# A minibinder against a Flavobacteriales four-helix bundle protein

The starting design is an 87-residue, three-helix minibinder that rests mainly its third helix against the target, a four-helix bundle protein from Flavobacteriales. All structures and outcomes here come from a prediction model, and no binding was measured.

Target sequence: MGLVYDLNLWKEAHQLVLEVYKTVDKFPKSEIFALSSQMKRCAVSVTANIVEGYKKQTKAHQIHFYNISDTSLEELKYYFILSKDLNYITEEEYKILISKSEEVGKMITGYIKHIKSK

Starting design: GELSAEERDRRLARGFARRWADMLTDQIAGLDDPRIRRFFEREREKFLEAFENEDLTLAAAKALERRFFRELARVHLDVLLDGEDDQ

The two are predicted to dock like this:
Amino acid sequence: MGLVYDLNLWKEAHQLVLEVYKTVDKFPKSEIFALSSQMKRCAVSVTANIVEGYKKQTKAHQIHFYNISDTSLEELKYYFILSKDLNYITEEEYKILISKSEEVGKMITGYIKHIKSK
Amino acid sequence: GELSAEERDRRLARGFARRWADMLTDQIAGLDDPRIRRFFEREREKFLEAFENEDLTLAAAKALERRFFRELARVHLDVLLDGEDDQ
């Protein structure tokens, strides 16, 4: 897996980050230090750890950072469910966010499996 | 007493800036790439500076956040594209 794959993974994750940022901006001000903040933390962690993993020299280090990214992504998916249940996002917005996050998640776990198979 | 709308906005703005600085501190602890670390460190300083600005508005604090996300993309691409091939 080379630069092209990592650029595609990063690009998809970055688009998810931008969508999260846009989405939480409309949340109530009471969430600034709660849900809005946590969702942004998770989103930043997803992309930052993808880039860290790309530059690592060993399989163990790559897998470490990609696992952190994947964990952050799963936490973010939980926040999408919570946001829908609290009526902060519509069902349509929820479907888009979940679909993007699942696509990114498949790319991360596929890459981890690829690294482990070598 | 009860806070005016302007006083509530300033409190939210300072909290927003401080929350960002704390979040970036936590992220920095887990980062190894020096370019990404330096970027997060510089952004943390900007949010700490904003926290110290008693006239900070929530709109201004959110403007810092928007700049953070724009620059984040550039830094990530620089790291990804500046990767050497085998030699």

Along binder helix 3, Glu65 forms a salt bridge with target Lys40, Phe69 covers target Val17, Tyr21 and Val44, and His76, Leu77 and Leu80 gather around target Trp10. Helix 1 reaches target Phe33, and the following loop meets target Glu52. Below, residues belong to the binder unless assigned to the target.

## Trial 1: Leu12→Glu/Ala73→Val

With Leu12→Glu/Ala73→Val in the binder, predicted affinity falls sharply. The model cannot place the variant reliably. Leu12 lies against target Phe33 in the starting design, and Ala73 against target Trp10 and His14. A charge may suit the aromatic contact poorly, or branched valine may fit badly in helix 3.

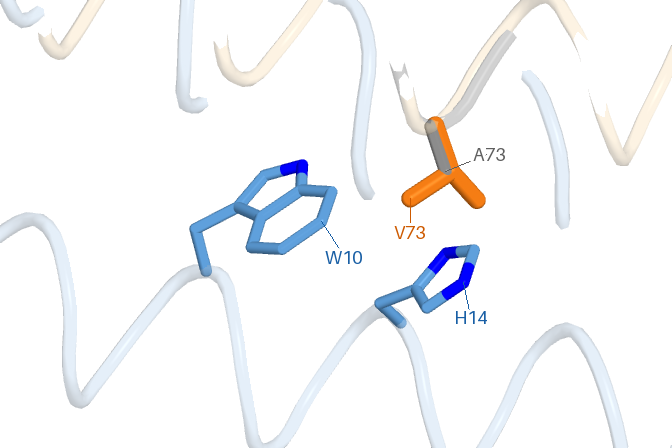
Ala73→Val beside target Trp10 and His14, with the old side chain gray, the new one orange and target residues blue. Dashes in these pictures mark polar contacts in a single prediction; some don't hold up in repeat predictions, and the text doesn't count them.

## Trial 2: Glu65→Gly/Phe68→Tyr/Leu77→Arg

In simulations, the Glu65→Gly/Phe68→Tyr/Leu77→Arg variant is predicted to bind far less favorably than the starting design. No dependable pose emerges. Glycine cannot keep the salt bridge to target Lys40, and the other edits bring polar groups to hydrophobic contacts with target Val44 and Trp10, respectively. Any of these could contribute.

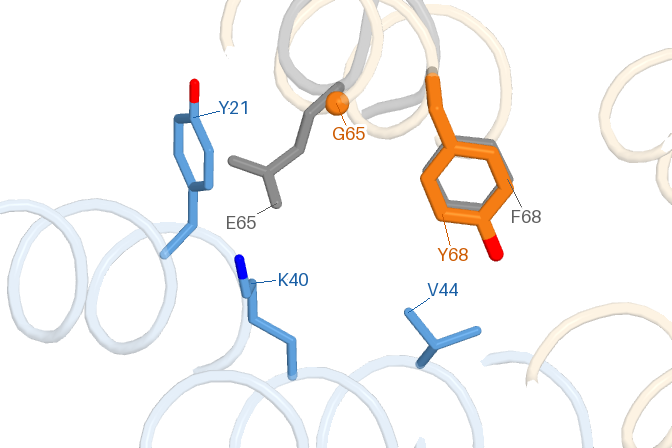
Glu65→Gly and Phe68→Tyr near target Tyr21, Lys40 and Val44.

## Trial 3: Gly15→Leu/Glu65→Tyr/Asp82→Gln

The binder receives Gly15→Leu/Glu65→Tyr/Asp82→Gln, and the predicted outcome is a steep decline. Its placement becomes uncertain. Gly15 only grazes target Phe33 and Asp82 has no stable partner, so suspicion falls on losing the Glu65 charge opposite target Lys40.

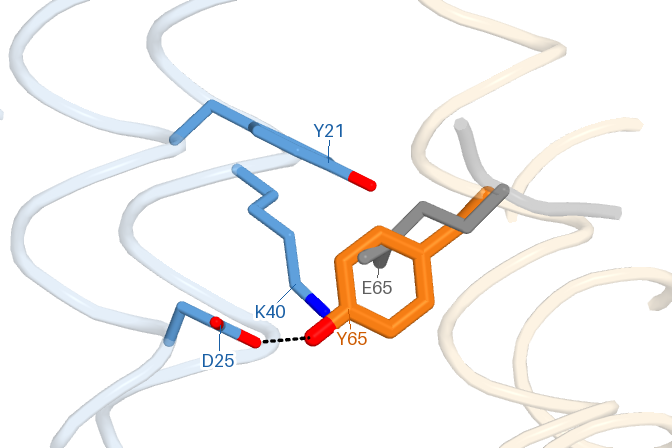
Glu65→Tyr with target Tyr21, Asp25 and Lys40.

## Trial 4: Trp20→Tyr/Leu80→Ala

Put simply, Trp20→Tyr/Leu80→Ala is predicted to make the binder stick much less tightly. The complex is left poorly defined. Leu80 nestles among target Leu7, Trp10, Val51 and Tyr54, a patch that alanine is probably too small to fill. Trp20 only brushes target Lys40 but might support the binder's fold.

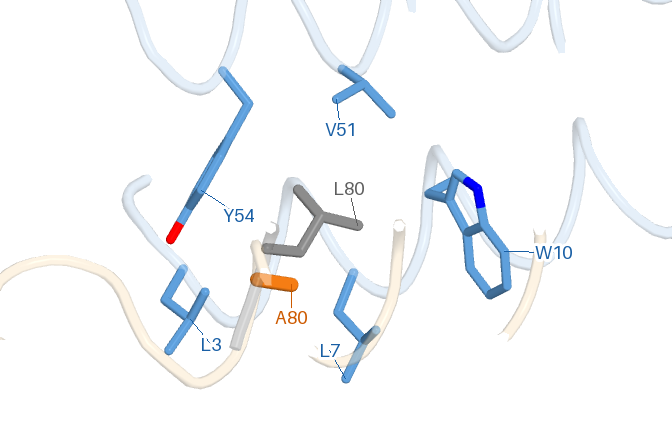
Leu80→Ala among target Leu7, Trp10, Val51 and Tyr54.

## Trial 5: Leu58→Tyr/His76→Glu

With Leu58→Tyr/His76→Glu, predicted binding goes up greatly. Glu76 retains histidine's packing and its hydrogen bond to target Trp10, and adds hydrogen bonds to target Thr47 and the backbone of target Ala48. Tyr58 touches target Ile32, as leucine did.

Elsewhere, Glu65 gains a hydrogen bond to target Tyr21 and Leu12 reaches target Ile32, although Lys62 nears the like-charged target Lys40. The carboxylate's added bonds are the likeliest source of the gain, but neither edit is tested alone. Both are carried forward.

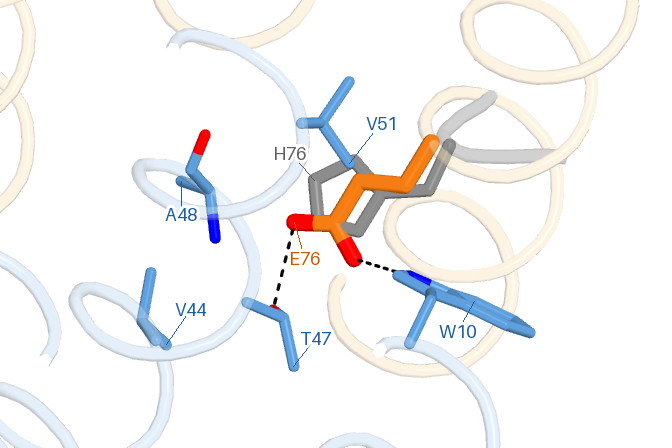
His76→Glu with target Trp10, Thr47, Ala48 and Val51.

## Trial 6: Leu12→Phe/Val79→Asp/Glu84→Ser

The Leu12→Phe/Val79→Asp/Glu84→Ser edits severely compromise predicted affinity. The model settles on no clear arrangement. Aspartate puts a charge where Val79 meets target Val51 and Lys55, phenylalanine may crowd target Ile32 and Phe33, and serine shortens the side chain touching target Leu3.

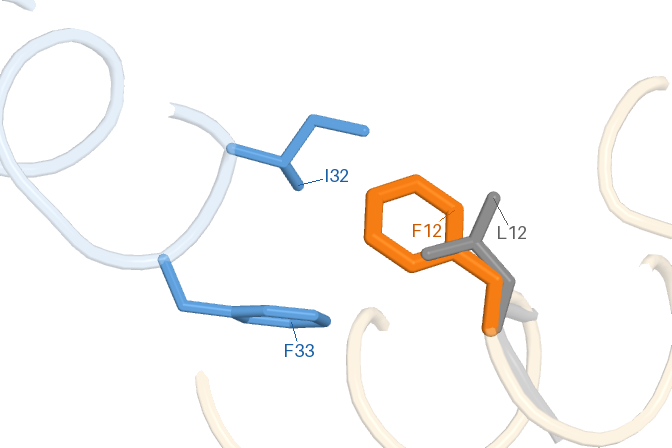
Leu12→Phe beside target Ile32 and Phe33.

## Trial 7: Phe16→Tyr/Arg19→Leu

When Phe16→Tyr/Arg19→Leu enters the binder, predicted affinity drops steeply. No trustworthy pose remains. Arg19 hydrogen-bonds to target Ser37 and the backbone of target Phe33, which a leucine side chain cannot do. Tyrosine also adds a hydroxyl to a ring that rests on nonpolar target Ile32.

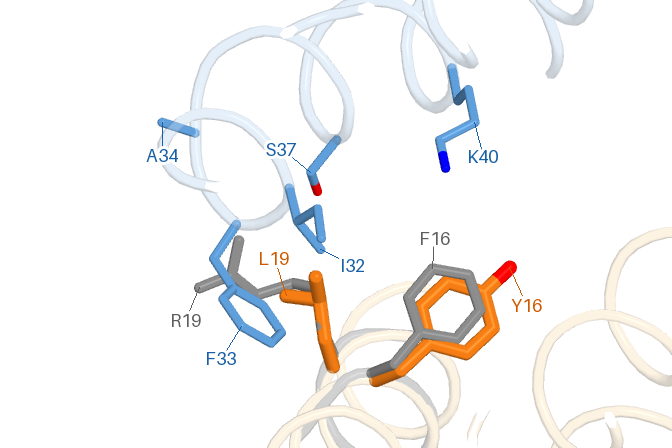
Arg19→Leu and Phe16→Tyr near target Ile32, Phe33 and Ser37.

## Trial 8: Leu31→Phe/Ala73→Pro

The Leu31→Phe/Ala73→Pro variant is predicted to bind more favorably than the best design so far. In the loop, Phe31 keeps leucine's contact with target Glu52 and extends to target Ala48. Pro73 touches target Trp10 and His14, whereas alanine in the preceding design reaches only the former. The extra packing may outweigh proline's usual cost in a helix and the loss of Ile36 packing on target Val51. Both edits are kept.

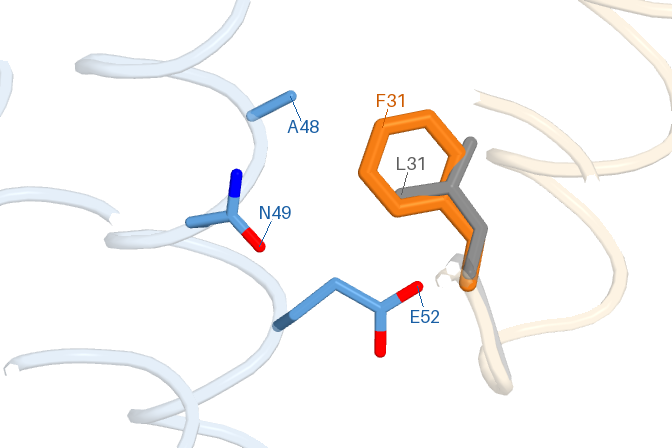
Leu31→Phe with target Ala48, Asn49 and Glu52.

## Trial 9: Leu12→Lys/Gln27→Arg/Glu84→Arg

The edits are Leu12→Lys/Gln27→Arg/Glu84→Arg, and the computed outcome is a decline. The binder adopts a different pose. Position 12 leaves target Ile32 and Phe33, and Arg84 still touches target Leu3 but lacks glutamate's hydrogen bond to target Tyr54. Position 27 trades a hydrogen bond to the backbone of target Arg41 for one to target Asn8, plus salt bridges to target Glu12 and Glu103. The added positive charge may draw the binder toward this acidic surface.

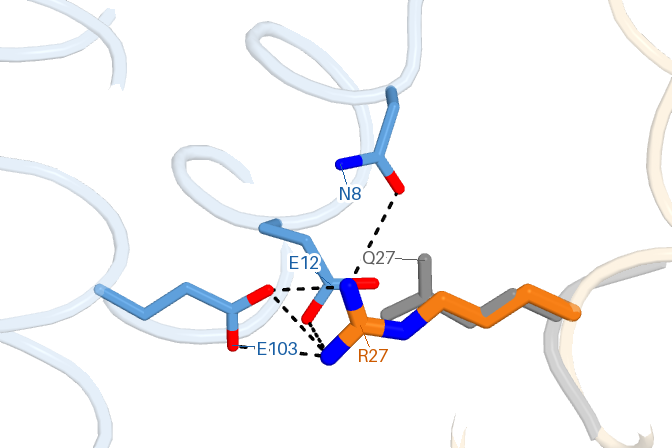
Gln27→Arg with target Asn8, Glu12 and Glu103.

## Trial 10: Pro73→His/Val79→Trp/Glu84→Leu

In short, Pro73→His/Val79→Trp/Glu84→Leu is predicted to loosen binding greatly. The variant cannot be positioned with confidence. Histidine may be too large beside target Trp10 and His14, as may tryptophan beside target Val51 and Lys55. Leucine also forfeits the hydrogen bond to target Tyr54.

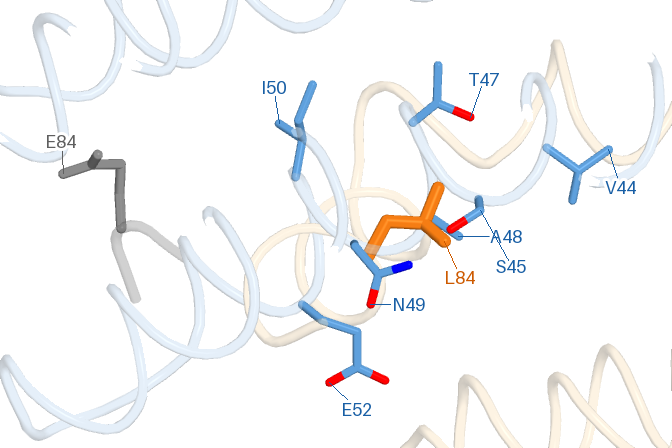
Glu84→Leu, shown with target residues including Val44, Ala48 and Glu52.

## Trial 11: Ile36→Gln/Leu72→Arg

Under Ile36→Gln/Leu72→Arg, modelled binding goes down sharply. No reliable complex forms. Arginine places a charge where Leu72 covers hydrophobic target Val44, which is plausibly costly. Ile36 only skims target Val51 and Glu52, though a polar replacement could unsettle helix 2.

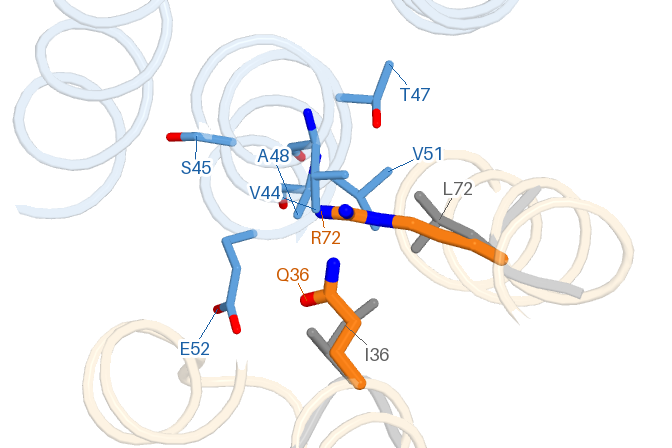
Leu72→Arg and Ile36→Gln near target Val44, Val51 and Glu52.

## Trial 12: Arg8→Ala/Arg11→Glu/Gly15→Glu

The Arg8→Ala/Arg11→Glu/Gly15→Glu edits boost predicted affinity. Glu15 packs against target Phe33, which glycine hardly reached, and Phe16 now joins it. Positions 8 and 11 have no steady target contact before or after. Replacing glycine and thinning a cluster of arginines may also stabilize helix 1, though the contributions cannot be separated. All three edits are carried forward.

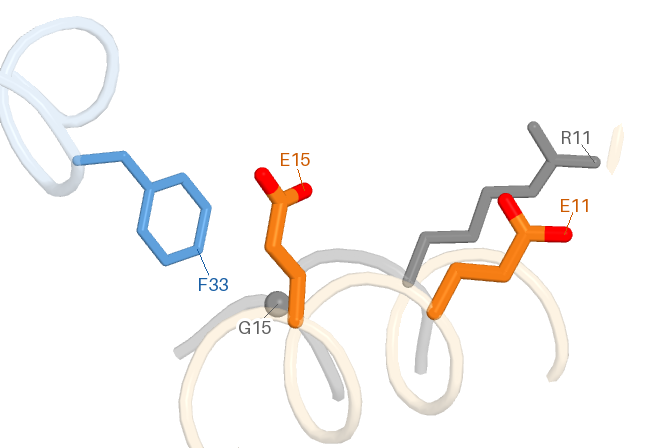
Gly15→Glu and Arg11→Glu with target Phe33.

## Trial 13: Phe31→Val/Glu65→Asp/Val79→Leu

With Phe31→Val/Glu65→Asp/Val79→Leu in place, predicted affinity falls a long way. Val31 loses target Ala48 and scarcely reaches target Glu52. Asp65 keeps the hydrogen bond to target Tyr21 and the salt bridge to target Lys40, but no longer packs along that lysine. Leu79 holds target Val51 but loses target Lys55. Ile36 gains packing on target Val51 and Glu52, apparently too little to compensate.

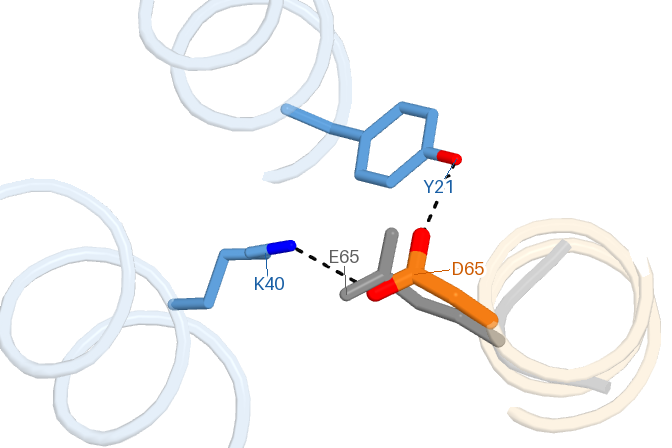
Glu65→Asp with target Tyr21 and Lys40.

## Trial 14: Ile36→Lys/Glu65→Lys

The Ile36→Lys/Glu65→Lys variant is computed to bind far less favorably than the best design so far. Its pose is unresolved. Lys65 would face target Lys40 with a like charge, probably turning attraction into repulsion, while Lys36 brings a charge near target Val51.

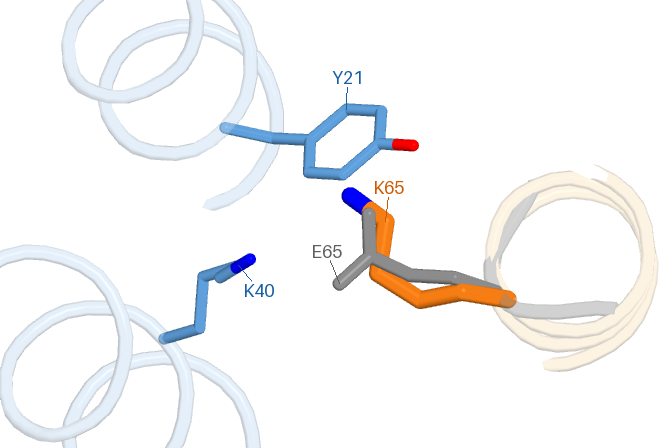
Glu65→Lys with target Tyr21 and Lys40.

## Trial 15: Glu65→Arg/Glu76→Lys

The change is Glu65→Arg/Glu76→Lys, and the predicted result is a large decline. The model finds no convincing placement. Arginine cannot form a salt bridge with target Lys40, and lysine cannot accept hydrogen bonds as Glu76 can around target Trp10, Thr47 and Ala48. Either charge reversal might suffice.

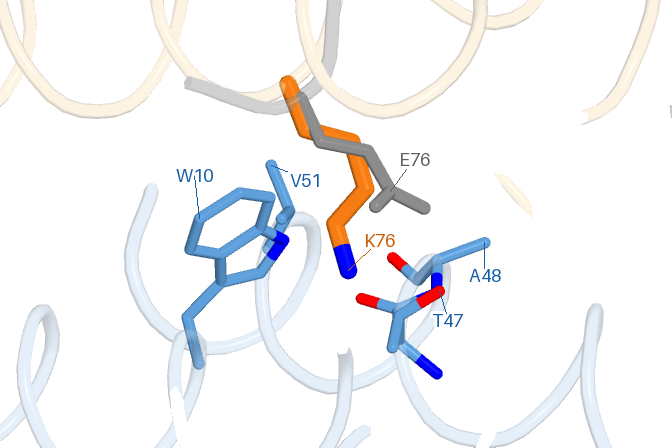
Glu76→Lys with target Trp10, Thr47, Ala48 and Val51.

## Trial 16: Glu65→Asp/Arg66→Leu/Leu80→Ala

Put plainly, Glu65→Asp/Arg66→Leu/Leu80→Ala is expected to weaken binding greatly. The docking is uncertain. Arg66 has only a glancing contact with target Tyr21, so the likelier causes are shorter side chains at position 65, facing target Lys40, and position 80, facing target Trp10, Val51 and Tyr54.

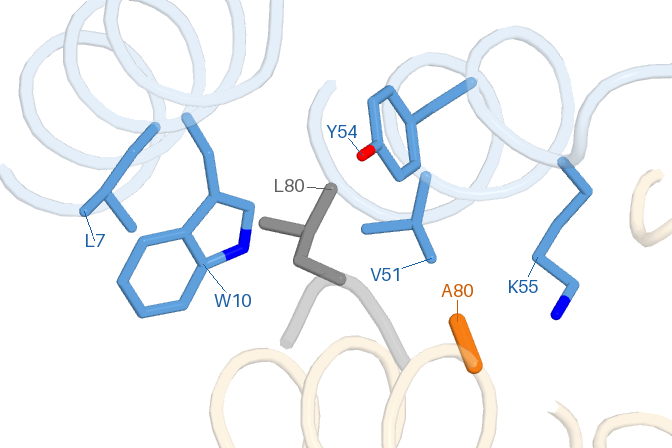
Leu80→Ala near target Trp10, Val51 and Tyr54.

## Trial 17: Phe31→Glu/Leu80→Pro/Glu84→Asp

With Phe31→Glu/Leu80→Pro/Glu84→Asp, computed binding goes down steeply. No well-defined pose results. Glu31 would sit beside the like-charged target Glu52, proline removes leucine's reach toward target Trp10 and may distort helix 3, and Asp84 may fall short of target Tyr54.

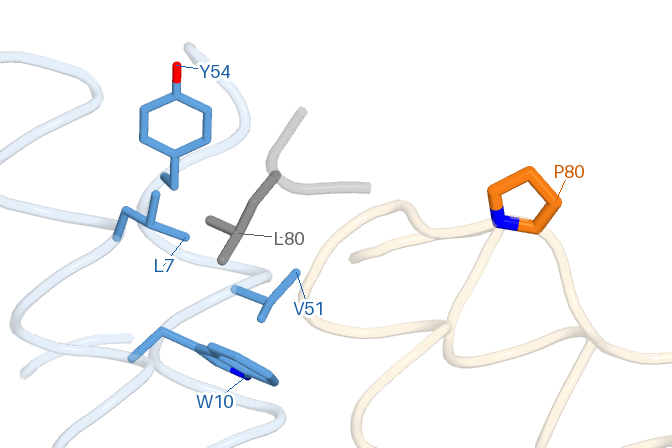
Leu80→Pro near target Trp10, Val51 and Tyr54.

## Trial 18: Phe16→Met/Arg35→His/Glu76→Asn

The Phe16→Met/Arg35→His/Glu76→Asn edits heavily compromise predicted affinity. Asn76 still touches target Trp10 and Val51 but loses the hydrogen bonds to target Trp10, Thr47 and Ala48, suggesting that length and charge matter here. Met16 keeps target Phe33 but loses target Ile32. His35 removes a like-charge approach to target Lys55, and Ile36 gains packing on target Val51 and Glu52, without offsetting the losses.

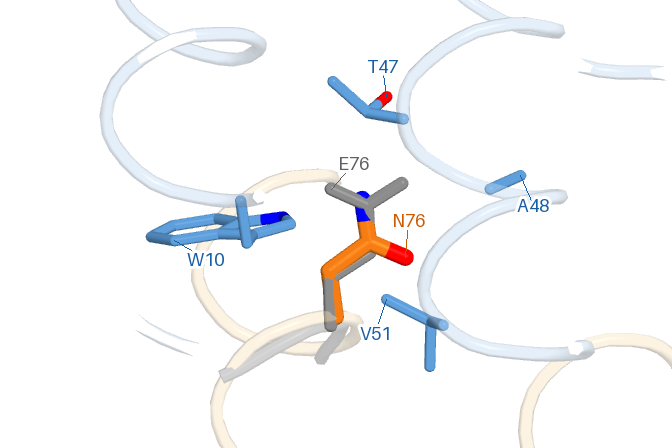
Glu76→Asn with target Trp10, Thr47, Ala48 and Val51.

## Trial 19: Arg19→Glu/Asp32→Gln/Arg66→Gly

When the binder carries Arg19→Glu/Asp32→Gln/Arg66→Gly, predicted affinity falls sharply. The variant has no reliable placement. Arg19 lies on target Phe33, Asp32 touches target Phe65 and bonds through its backbone to target Glu52, and Arg66 grazes target Tyr21. These contacts do not single out a cause, although glycine may weaken helix 3.

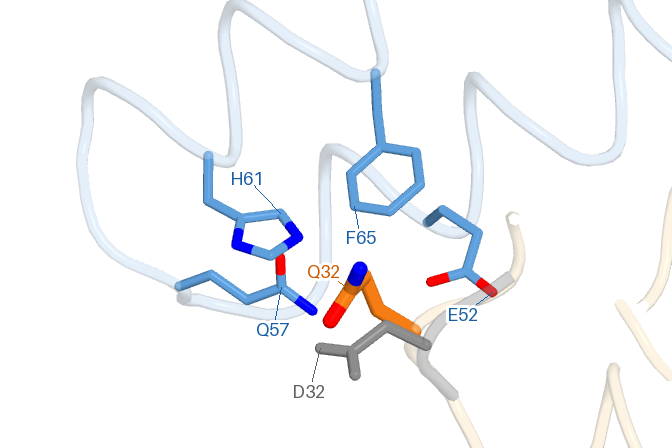
Asp32→Gln with target Glu52, His61 and Phe65.

## The final design

The best design overall comes from trial 12 and carries Arg8→Ala/Arg11→Glu/Gly15→Glu/Leu31→Phe/Leu58→Tyr/Ala73→Pro/His76→Glu. It is predicted to bind far better than the start, with a confidently modelled interface.

Final design: GELSAEEADRELAREFARRWADMLTDQIAGFDDPRIRRFFEREREKFLEAFENEDLTYAAAKALERRFFRELPRVELDVLLDGEDDQ

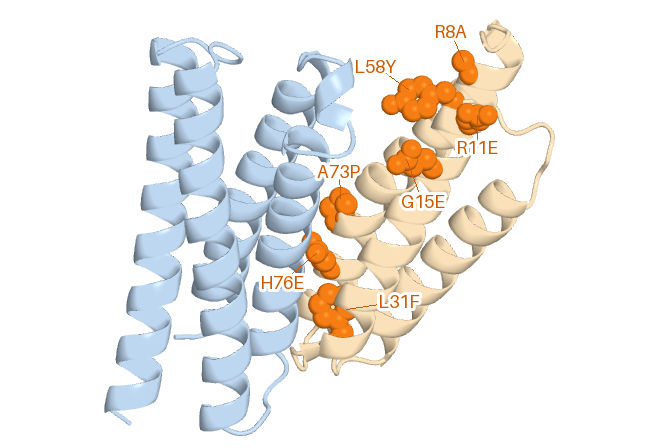
The final complex, with the target pale blue, the binder pale orange and side chains that differ from the start as orange spheres.

## What the target wants from a binder

The predictions favor two glutamates on helix 3: Glu65 against target Tyr21 and Lys40, and Glu76 hydrogen-bonding to target Trp10, Thr47 and Ala48. Around them they favor hydrophobic packing, with Phe68, Phe69 and Leu72 over target Val44, compact Pro73 by target Trp10 and His14, and Leu77, Val79 and Leu80 across target Trp10, Val51 and Tyr54. At the edges, Leu12, Glu15, Phe16 and Arg19 cover the patch at target Ile32 and Phe33, Phe31 spans target Ala48 and Glu52, and Glu84 bonds to target Tyr54.

They disfavor shortening either helix 3 glutamate or reversing its charge, shrinking Phe31 or Leu80, and putting charges at hydrophobic positions 12, 72, 77 and 79. Because every trial combines edits, these preferences for individual positions remain inferences.